# Substitutions in a minibinder against YhcF

The target was the DNA-binding transcriptional regulator YhcF (GntR family) from Faecalicoccus.

Target sequence: MNNPFSNERPIYLQIVDRIKVKIITKEYRPGDKLPSVREMASLMQVNPNTMQRAFSILESEELVRSHRTSGRYVDLDEEKIAKLRKDLAREQTTAFLGSMEQMGFTMDEILEELEKLREEK

Starting binder: SDEEELEELAEDAINDAYDALFNGGDEEAAKDILKEAARFLAEGGVDEDFMYDALDDMHDFPEDEKDRLFQLLDEALEEVEAQ

Predicted starting complex, target first:
């Protein structure tokens, strides 16, 4: 794992977001067994308690299911994954707009910057 | 049920490890207790996350001591896998 964590949010919430991204990008597919707490904590370079907390949140959001003795699995169908993708996009866009407004940008200025970026692709 | 018996075994091991570590000051004894439980579960085909889930569900530990138990469990599971 090469992406450092932000200081602005709890690490366990950032892990939740990264796993959600892995699900919507099909790195983790419905029915896949997830790495163990120990394995994932090593990959993310976090304490195992932080990783466990992240998994608990994913379970409470019904994105992941623990089969107690058999491990932890991705528990979504394609309809729920599409909803997750839509919800993540809205969440990220809302956070972006909030950050820009905090810096004093108006909506018109934000849209102008986005249009410039669209032209650069 | 079998899962309830396994859960009790995990919780008992964690409580015993807690006592060894924090009341007895004996980290190696505490880790050995966790390793023995982990080996028993692994021999039965039980995923190692069962132990993490059991610890997570136990709410009676102070947060700093629960964090230390998670670290000790991580070490114990790593050593069981290496064997």
């Amino acid at each position: 794992m090469n992406n450092p964590f932000s200081n602005e949010r709890p690490i366990y919430l950032q892990i939740v977001d990264r796993i959600k991204v892995k699900i919507i990008t099909k790195e983790y597919r419905p029915g896949d067994k997830l790495p163990s707490v120990r394995e994932m904590a090593s990959l993310m370079q976090v304490n195992p308690n932080t990783m466990q907390r992240a998994f608990s949140i994913l379970e409470s959001e019904e994105l992941v299911r623990s089969h107690r003795t058999s491990g932890r699995y991705v528990d979504l169908d394609e309809e729920k994954i599409a909803k997750l993708r839509k919800d993540l996009a809205r969440e990220q866009t809302t956070a972006f707009l909030g950050s820009m407004e905090q810096m004093g940008f108006t909506m018109d200025e934000i849209l102008e910057e986005l249009e410039k970026l669209r032209e650069e692709k | 049920s079998d899962e309830e018996e396994l859960e009790e075994l995990a919780e008992d091991a964690i409580n015993d490890a807690y006592d060894a570590l924090f009341n007895g000051g004996d980290e190696e004894a505490a880790k050995d207790i966790l390793k023995e439980a982990a080996r028993f579960l692994a021999e039965g085909g039980v995923d190692e996350d069962f132990m993490y889930d059991a610890l997570d569900d136990m709410h009676d530990f102070p947060e700093d001591e629960k964090d230390r138990l998670f670290q000790l469990l991580d070490e114990a599971l790593e050593e069981v896998e290496a064997q």

All structures and binding effects here were predicted from computer-generated models rather than measured.

## D to V at position 47, E to Q at 48, D to S at 53, Q to R at 71

The binder's D47, E48 and D53 formed salt bridges with target K33, R38 and R72, respectively, while its Q71 grazed target N47 and P48.

Checked in silico, this looked like a large downgrade. No reliable bound arrangement emerged, plausibly because acids facing a basic surface had been removed.

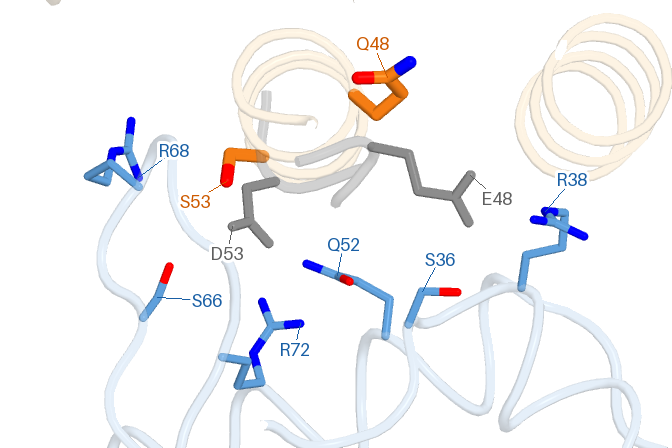
Positions 53 (D to S) and 48 (E to Q), overlaid on the earlier pose near target R38 and R72, with old side chains gray, new ones orange and target residues blue. In every panel, a dashed line is a polar contact in that particular model; some don't hold up in repeat predictions, and the text doesn't count them.

## E to D at position 7, D to V at 53, D to T at 67, F to Y at 70

Binder E7 paired with target R68, and D53 hydrogen-bonded to target Q52 and S66 besides bridging R72. In helix 4, D67 hydrogen-bonded to target N49, and F70 lay against P48, N49 and Q52.

The bottom line was much poorer predicted binding. D7 and T67 preserved their predecessors' bonds, and Y70 lost target P48. The likeliest culprit was V53, which could form none of the aspartate's polar bonds.

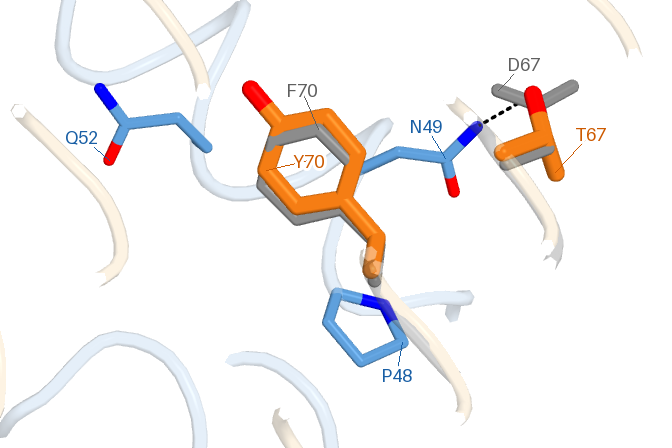
F to Y at position 70 and D to T at 67, beside target P48, N49 and Q52.

## D to Y at position 56, E to D at 81

Binder D56, in helix 3, touched target Q52 and hydrogen-bonded to S56; E81, in helix 4, paired with target R38.

The model suggested essentially unchanged recognition. Y56 spread across target Q52, R53 and S56, and D81 kept the salt bridge. Added packing may have offset lost hydrogen bonds, including binder D53's to target S66.

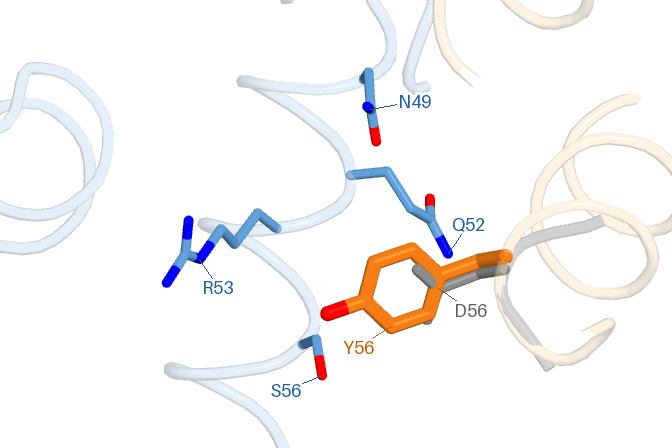
D to Y at position 56, near target Q52, R53 and S56.

## K to L at position 66, F to M at 70

In helix 4, K66 had no lasting target contact, while F70 covered target P48, N49 and Q52.

Assessed computationally, this pair outperformed the starting binder and became the working design. L66 and M70 both packed against target N49, which also gained a hydrogen bond from binder E63. Leucine and flexible methionine may have fitted around N49 more snugly, though neither was tested alone.

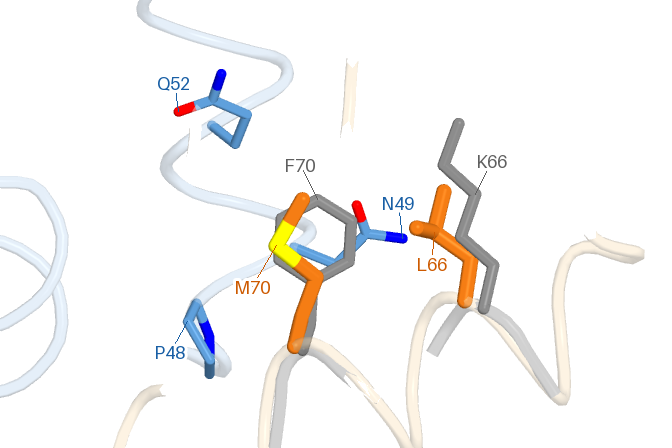
F to M at position 70 and K to L at 66, beside target P48, N49 and Q52.

## D to R at position 67, L to T at 77

Binder D67 hydrogen-bonded to target N49, and L77, farther along helix 4, brushed target R38.

As modelled, the pair appeared to leave binding unaffected and was not kept. R67 shifted to target N47, binder Q71 hydrogen-bonded there too, and T77 met target R38. These contacts perhaps compensated for the lost bond.

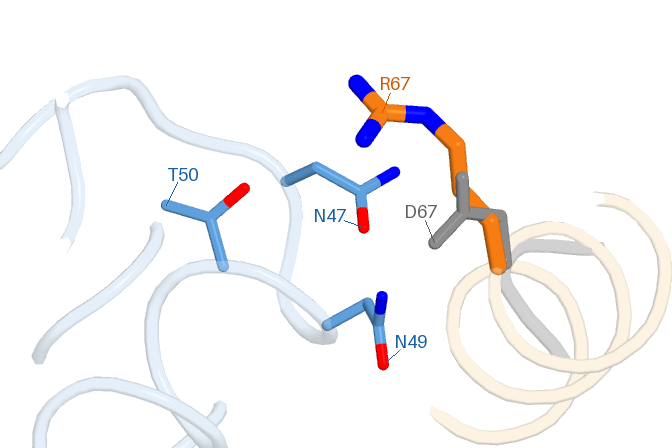
D to R at position 67, near target N47 and N49.

## E to F at position 48, F to L at 50

Early in helix 3, E48 bonded to target S36 and R38, while F50 rested on target R68 and T69.

In silico, affinity fell sharply. F48 only skimmed target R38, L50 lost R68, and binder D47 lost its bonds to target K33 and T69. Removing both a charge pair and a broad ring probably unsettled the neighboring loop.

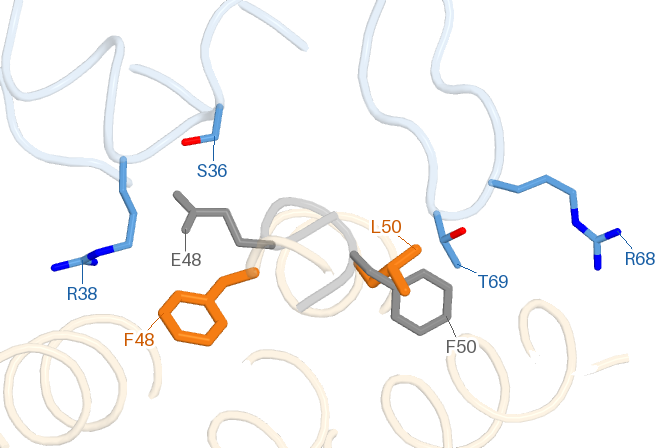
F to L at position 50 and E to F at 48, with target S36, R38, R68 and T69.

## F to Y at position 50, D to A at 56, D to E at 67, Q to E at 71

Binder F50 contacted target R68 and T69, D56 and D67 hydrogen-bonded to target S56 and N49, respectively, and Q71 lay at the interface's edge.

The computational check indicated a downgrade. Y50 kept its partners and E71 met target P48, but A56 and E67 lacked the hydrogen bonds, and binder L66 left target N49. Weakened contact around N49 and S56 may have been responsible.

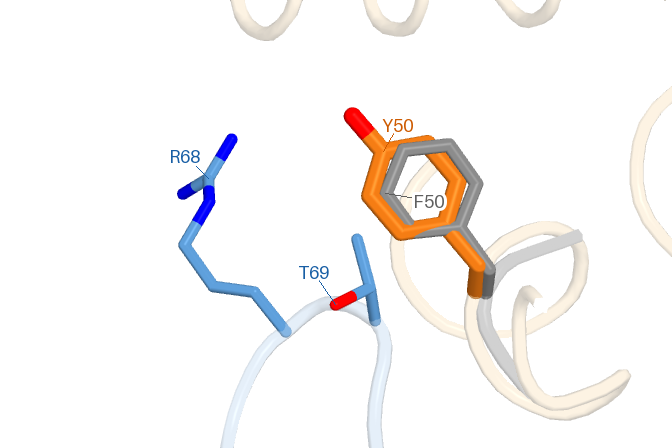
F to Y at position 50, against target R68 and T69.

## Y to F at position 52, A to I at 54, D to Y at 56, D to E at 57

Along helix 3, Y52 lay on target V37 and R38, A54 had no persistent partner, D56 met target Q52 and S56, and D57 paired with target R68.

The predicted bottom line was improved binding, and all these substitutions entered the working design. F52 additionally reached target P48, I54 grazed R68, Y56 added R53, and E57 retained the salt bridge. Broader nonpolar packing probably helped, although Y56 had brought no evident gain earlier and no substitution could be credited alone.

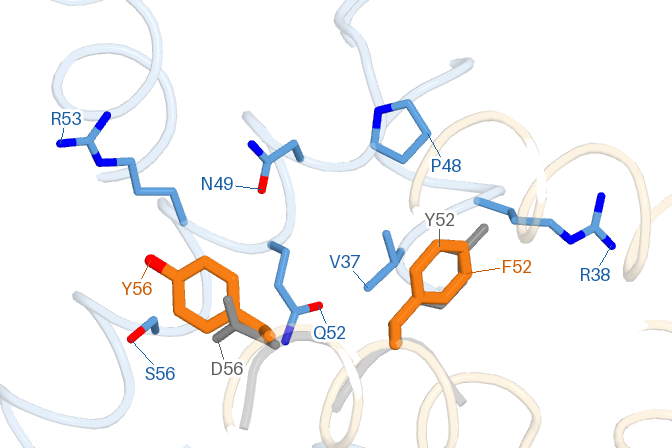
Y to F at position 52 and D to Y at 56, near target V37, R38, P48, Q52, R53 and S56.

## F to H at position 50, M to T at 70

Binder F50 leaned on target R68 and T69, and M70 on target N49 and Q52.

The model suggested severely hindered recognition. H50 scarcely reached its partners, T70 exchanged target Q52 for P48, and binder E3 and E63 lost their bonds to target R68 and N49. Smaller, more polar side chains likely filled both sites poorly.

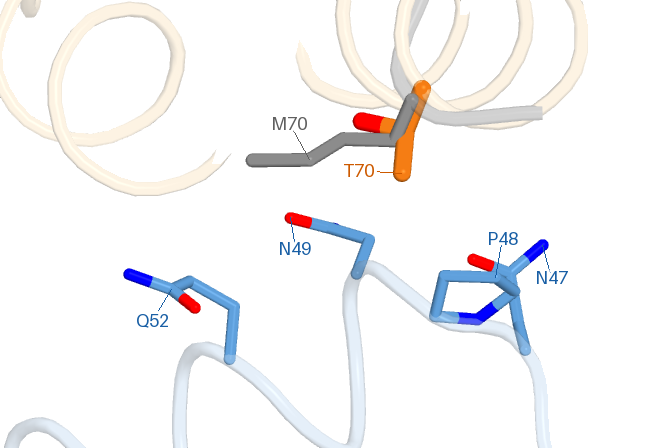
M to T at position 70, near target P48, N49 and Q52.

## Q to N at position 71, E to D at 81

Binder Q71 skimmed target P48, and E81 paired with target R38.

On computational assessment, this performed like the working design, which stayed in place. N71 remained peripheral and D81 kept the salt bridge, suggesting that either acid's length sufficed.

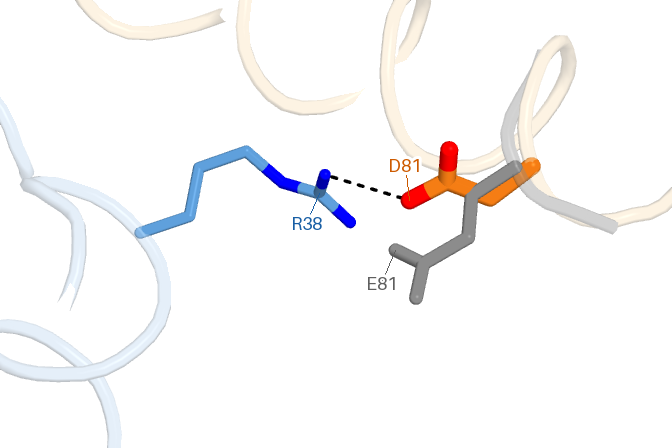
E to D at position 81, beside target R38.

## F to P at position 52, M to F at 70, D to E at 74, E to K at 78

Binder F52 covered target V37, R38 and P48. In helix 4, M70 met target N49 and Q52, D74 met R38 and P48, and E78 grazed R38.

The modelled substitutions appeared to impair binding. F70 added target P48, while E74 and K78 kept similar contacts, but P52 lost all the ring's partners. Proline, which also disrupts helices, was the main suspect.

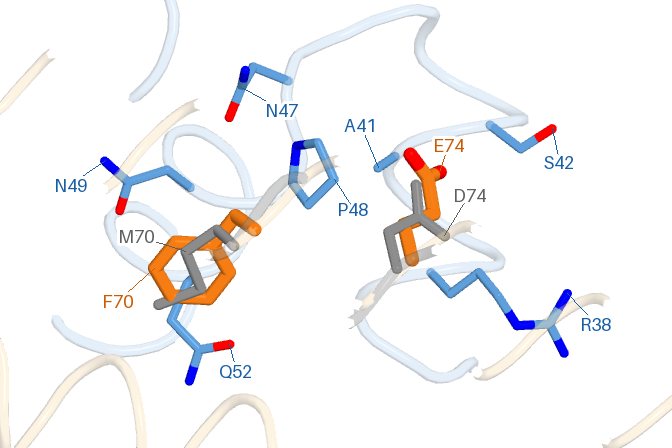
M to F at position 70 and D to E at 74, near target R38, P48, N49 and Q52.

## V to A at position 46, D to E at 47 and 49, E to V at 81

In the binder's loop, V46 touched target T69, while D47 bonded to K33 and the T69 backbone. Binder D49 engaged target R72 and the V37 backbone, and E81 paired with R38.

In silico, affinity dropped steeply. A46 still touched target T69, and E47 and E49 kept their salt bridges. However, E47 lost target G71, E49 lost the backbone hydrogen bond, binder E48 left target S36, and V81 found no partner. Preserving charge here apparently did not preserve fit.

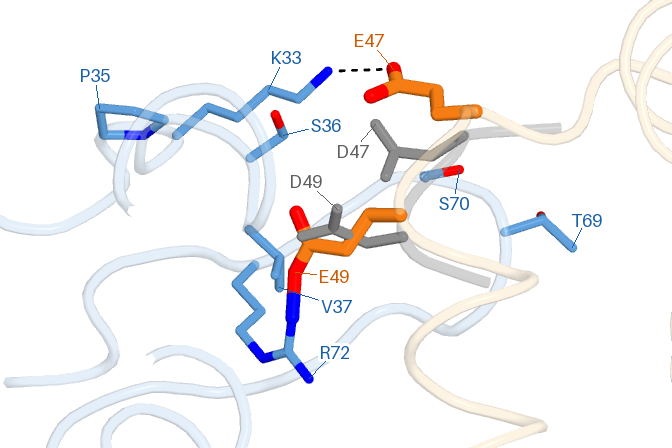
D to E at positions 49 and 47, with target K33, V37, T69 and R72.

## V to H at position 46, D to R at 49, Y to F at 56, L to Q at 77

Binder V46 contacted target T69, D49 paired with R72, Y56 covered Q52, R53 and S56, and L77 rested on R38.

Checked by modelling, this looked like a major downgrade, with no dependable placement on the target. Repulsion between binder R49 and target R72 was a plausible cause.

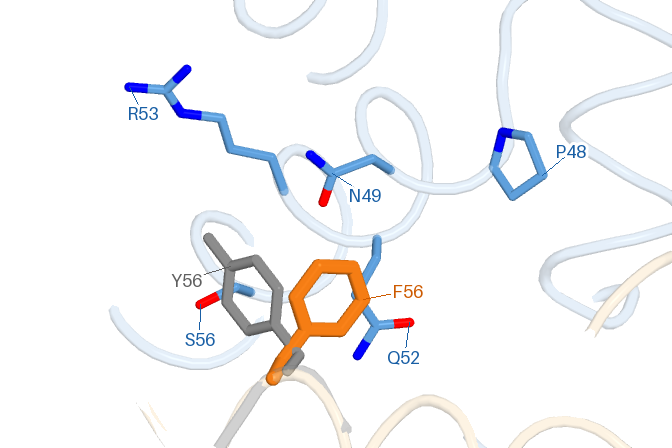
Y to F at position 56, overlaid on the earlier pose near target Q52, R53 and S56.

## Q to N at position 71, E to D at 78

Binder Q71 and E78 only brushed target P48 and R38, respectively.

The bottom line was no appreciable change in predicted binding, so neither was retained. N71 stayed marginal and D78 paired with target R38, while binder F52 lost target P48 and D53 its bond to S66. Another acid on R38 perhaps added little.

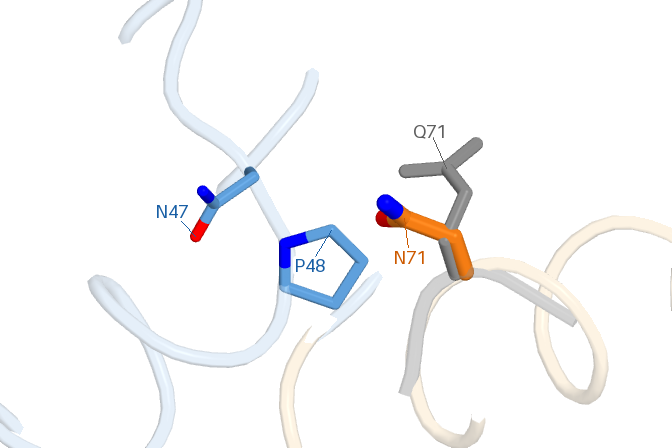
Q to N at position 71, near target N47 and P48.

## F to Q at position 50, F to G at 52

Binder F50 packed against target R68 and T69, and F52 against V37, R38 and P48.

The model suggested drastically weaker recognition and offered no trustworthy complex. Both rings' packing was presumably lost, and glycine may also have loosened helix 3.

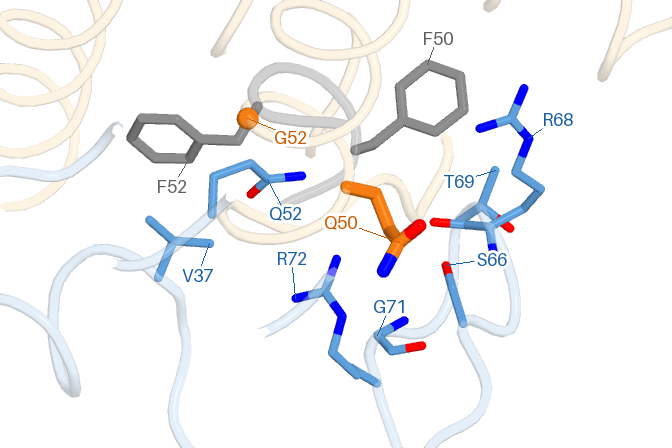
F to Q at position 50 and F to G at 52, overlaid on the earlier pose near target V37, R68 and T69.

## V to L at position 46, L to W at 77

Binder V46 sat against target T69, and L77 against target R38.

In silico, affinity declined greatly, and no bound arrangement was convincing. Either larger side chain might have crowded the interface or the fold, but no contacts were available to explain the result.

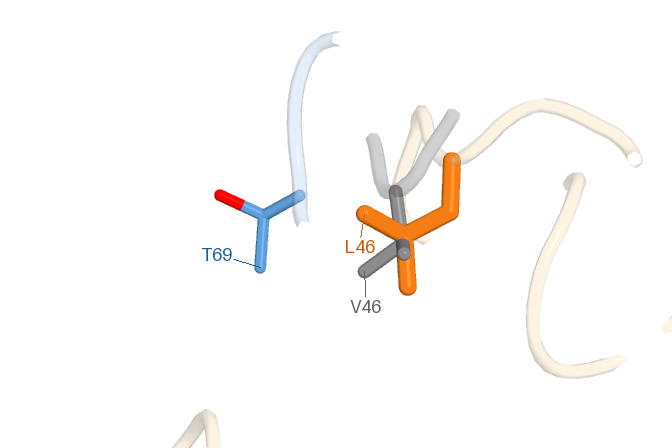
V to L at position 46, beside target T69.

## The final design

The best design carried F52, I54, Y56, E57, L66 and M70, and was predicted to bind far better than the starting binder.

Final sequence: SDEEELEELAEDAINDAYDALFNGGDEEAAKDILKEAARFLAEGGVDEDFMFDILYEMHDFPEDELDRLMQLLDEALEEVEAQ

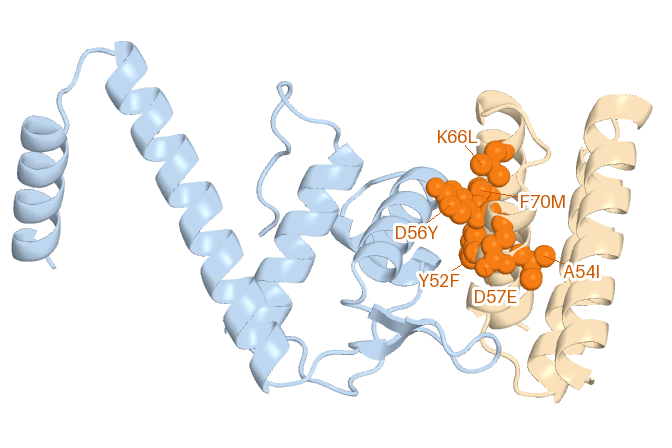
The final complex, with the target pale blue, the binder pale orange and substituted side chains as orange spheres.

## What this target wants

The predictions favored binder acids facing the target's basic residues: D47 at K33, E48 at R38, D49 and D53 at R72, and E57, supported by E3 and E7, at R68. Short aspartates seemed to suit positions 47 and 49.

They also favored packing from binder V46 and F50 around target T69, F52 across V37, R38 and P48, and L66 and M70 around N49. Binder Y56 fitted over target Q52, R53 and S56, though its own benefit was uncertain. Positions 71, 78 and 81 tolerated conservative substitutions.

The models argued against neutralizing or reversing the acids at positions 47, 48, 49 and 53, replacing V46 or F50, and putting proline or glycine at 52. Because substitutions always came in groups, each of these preferences remains an inference.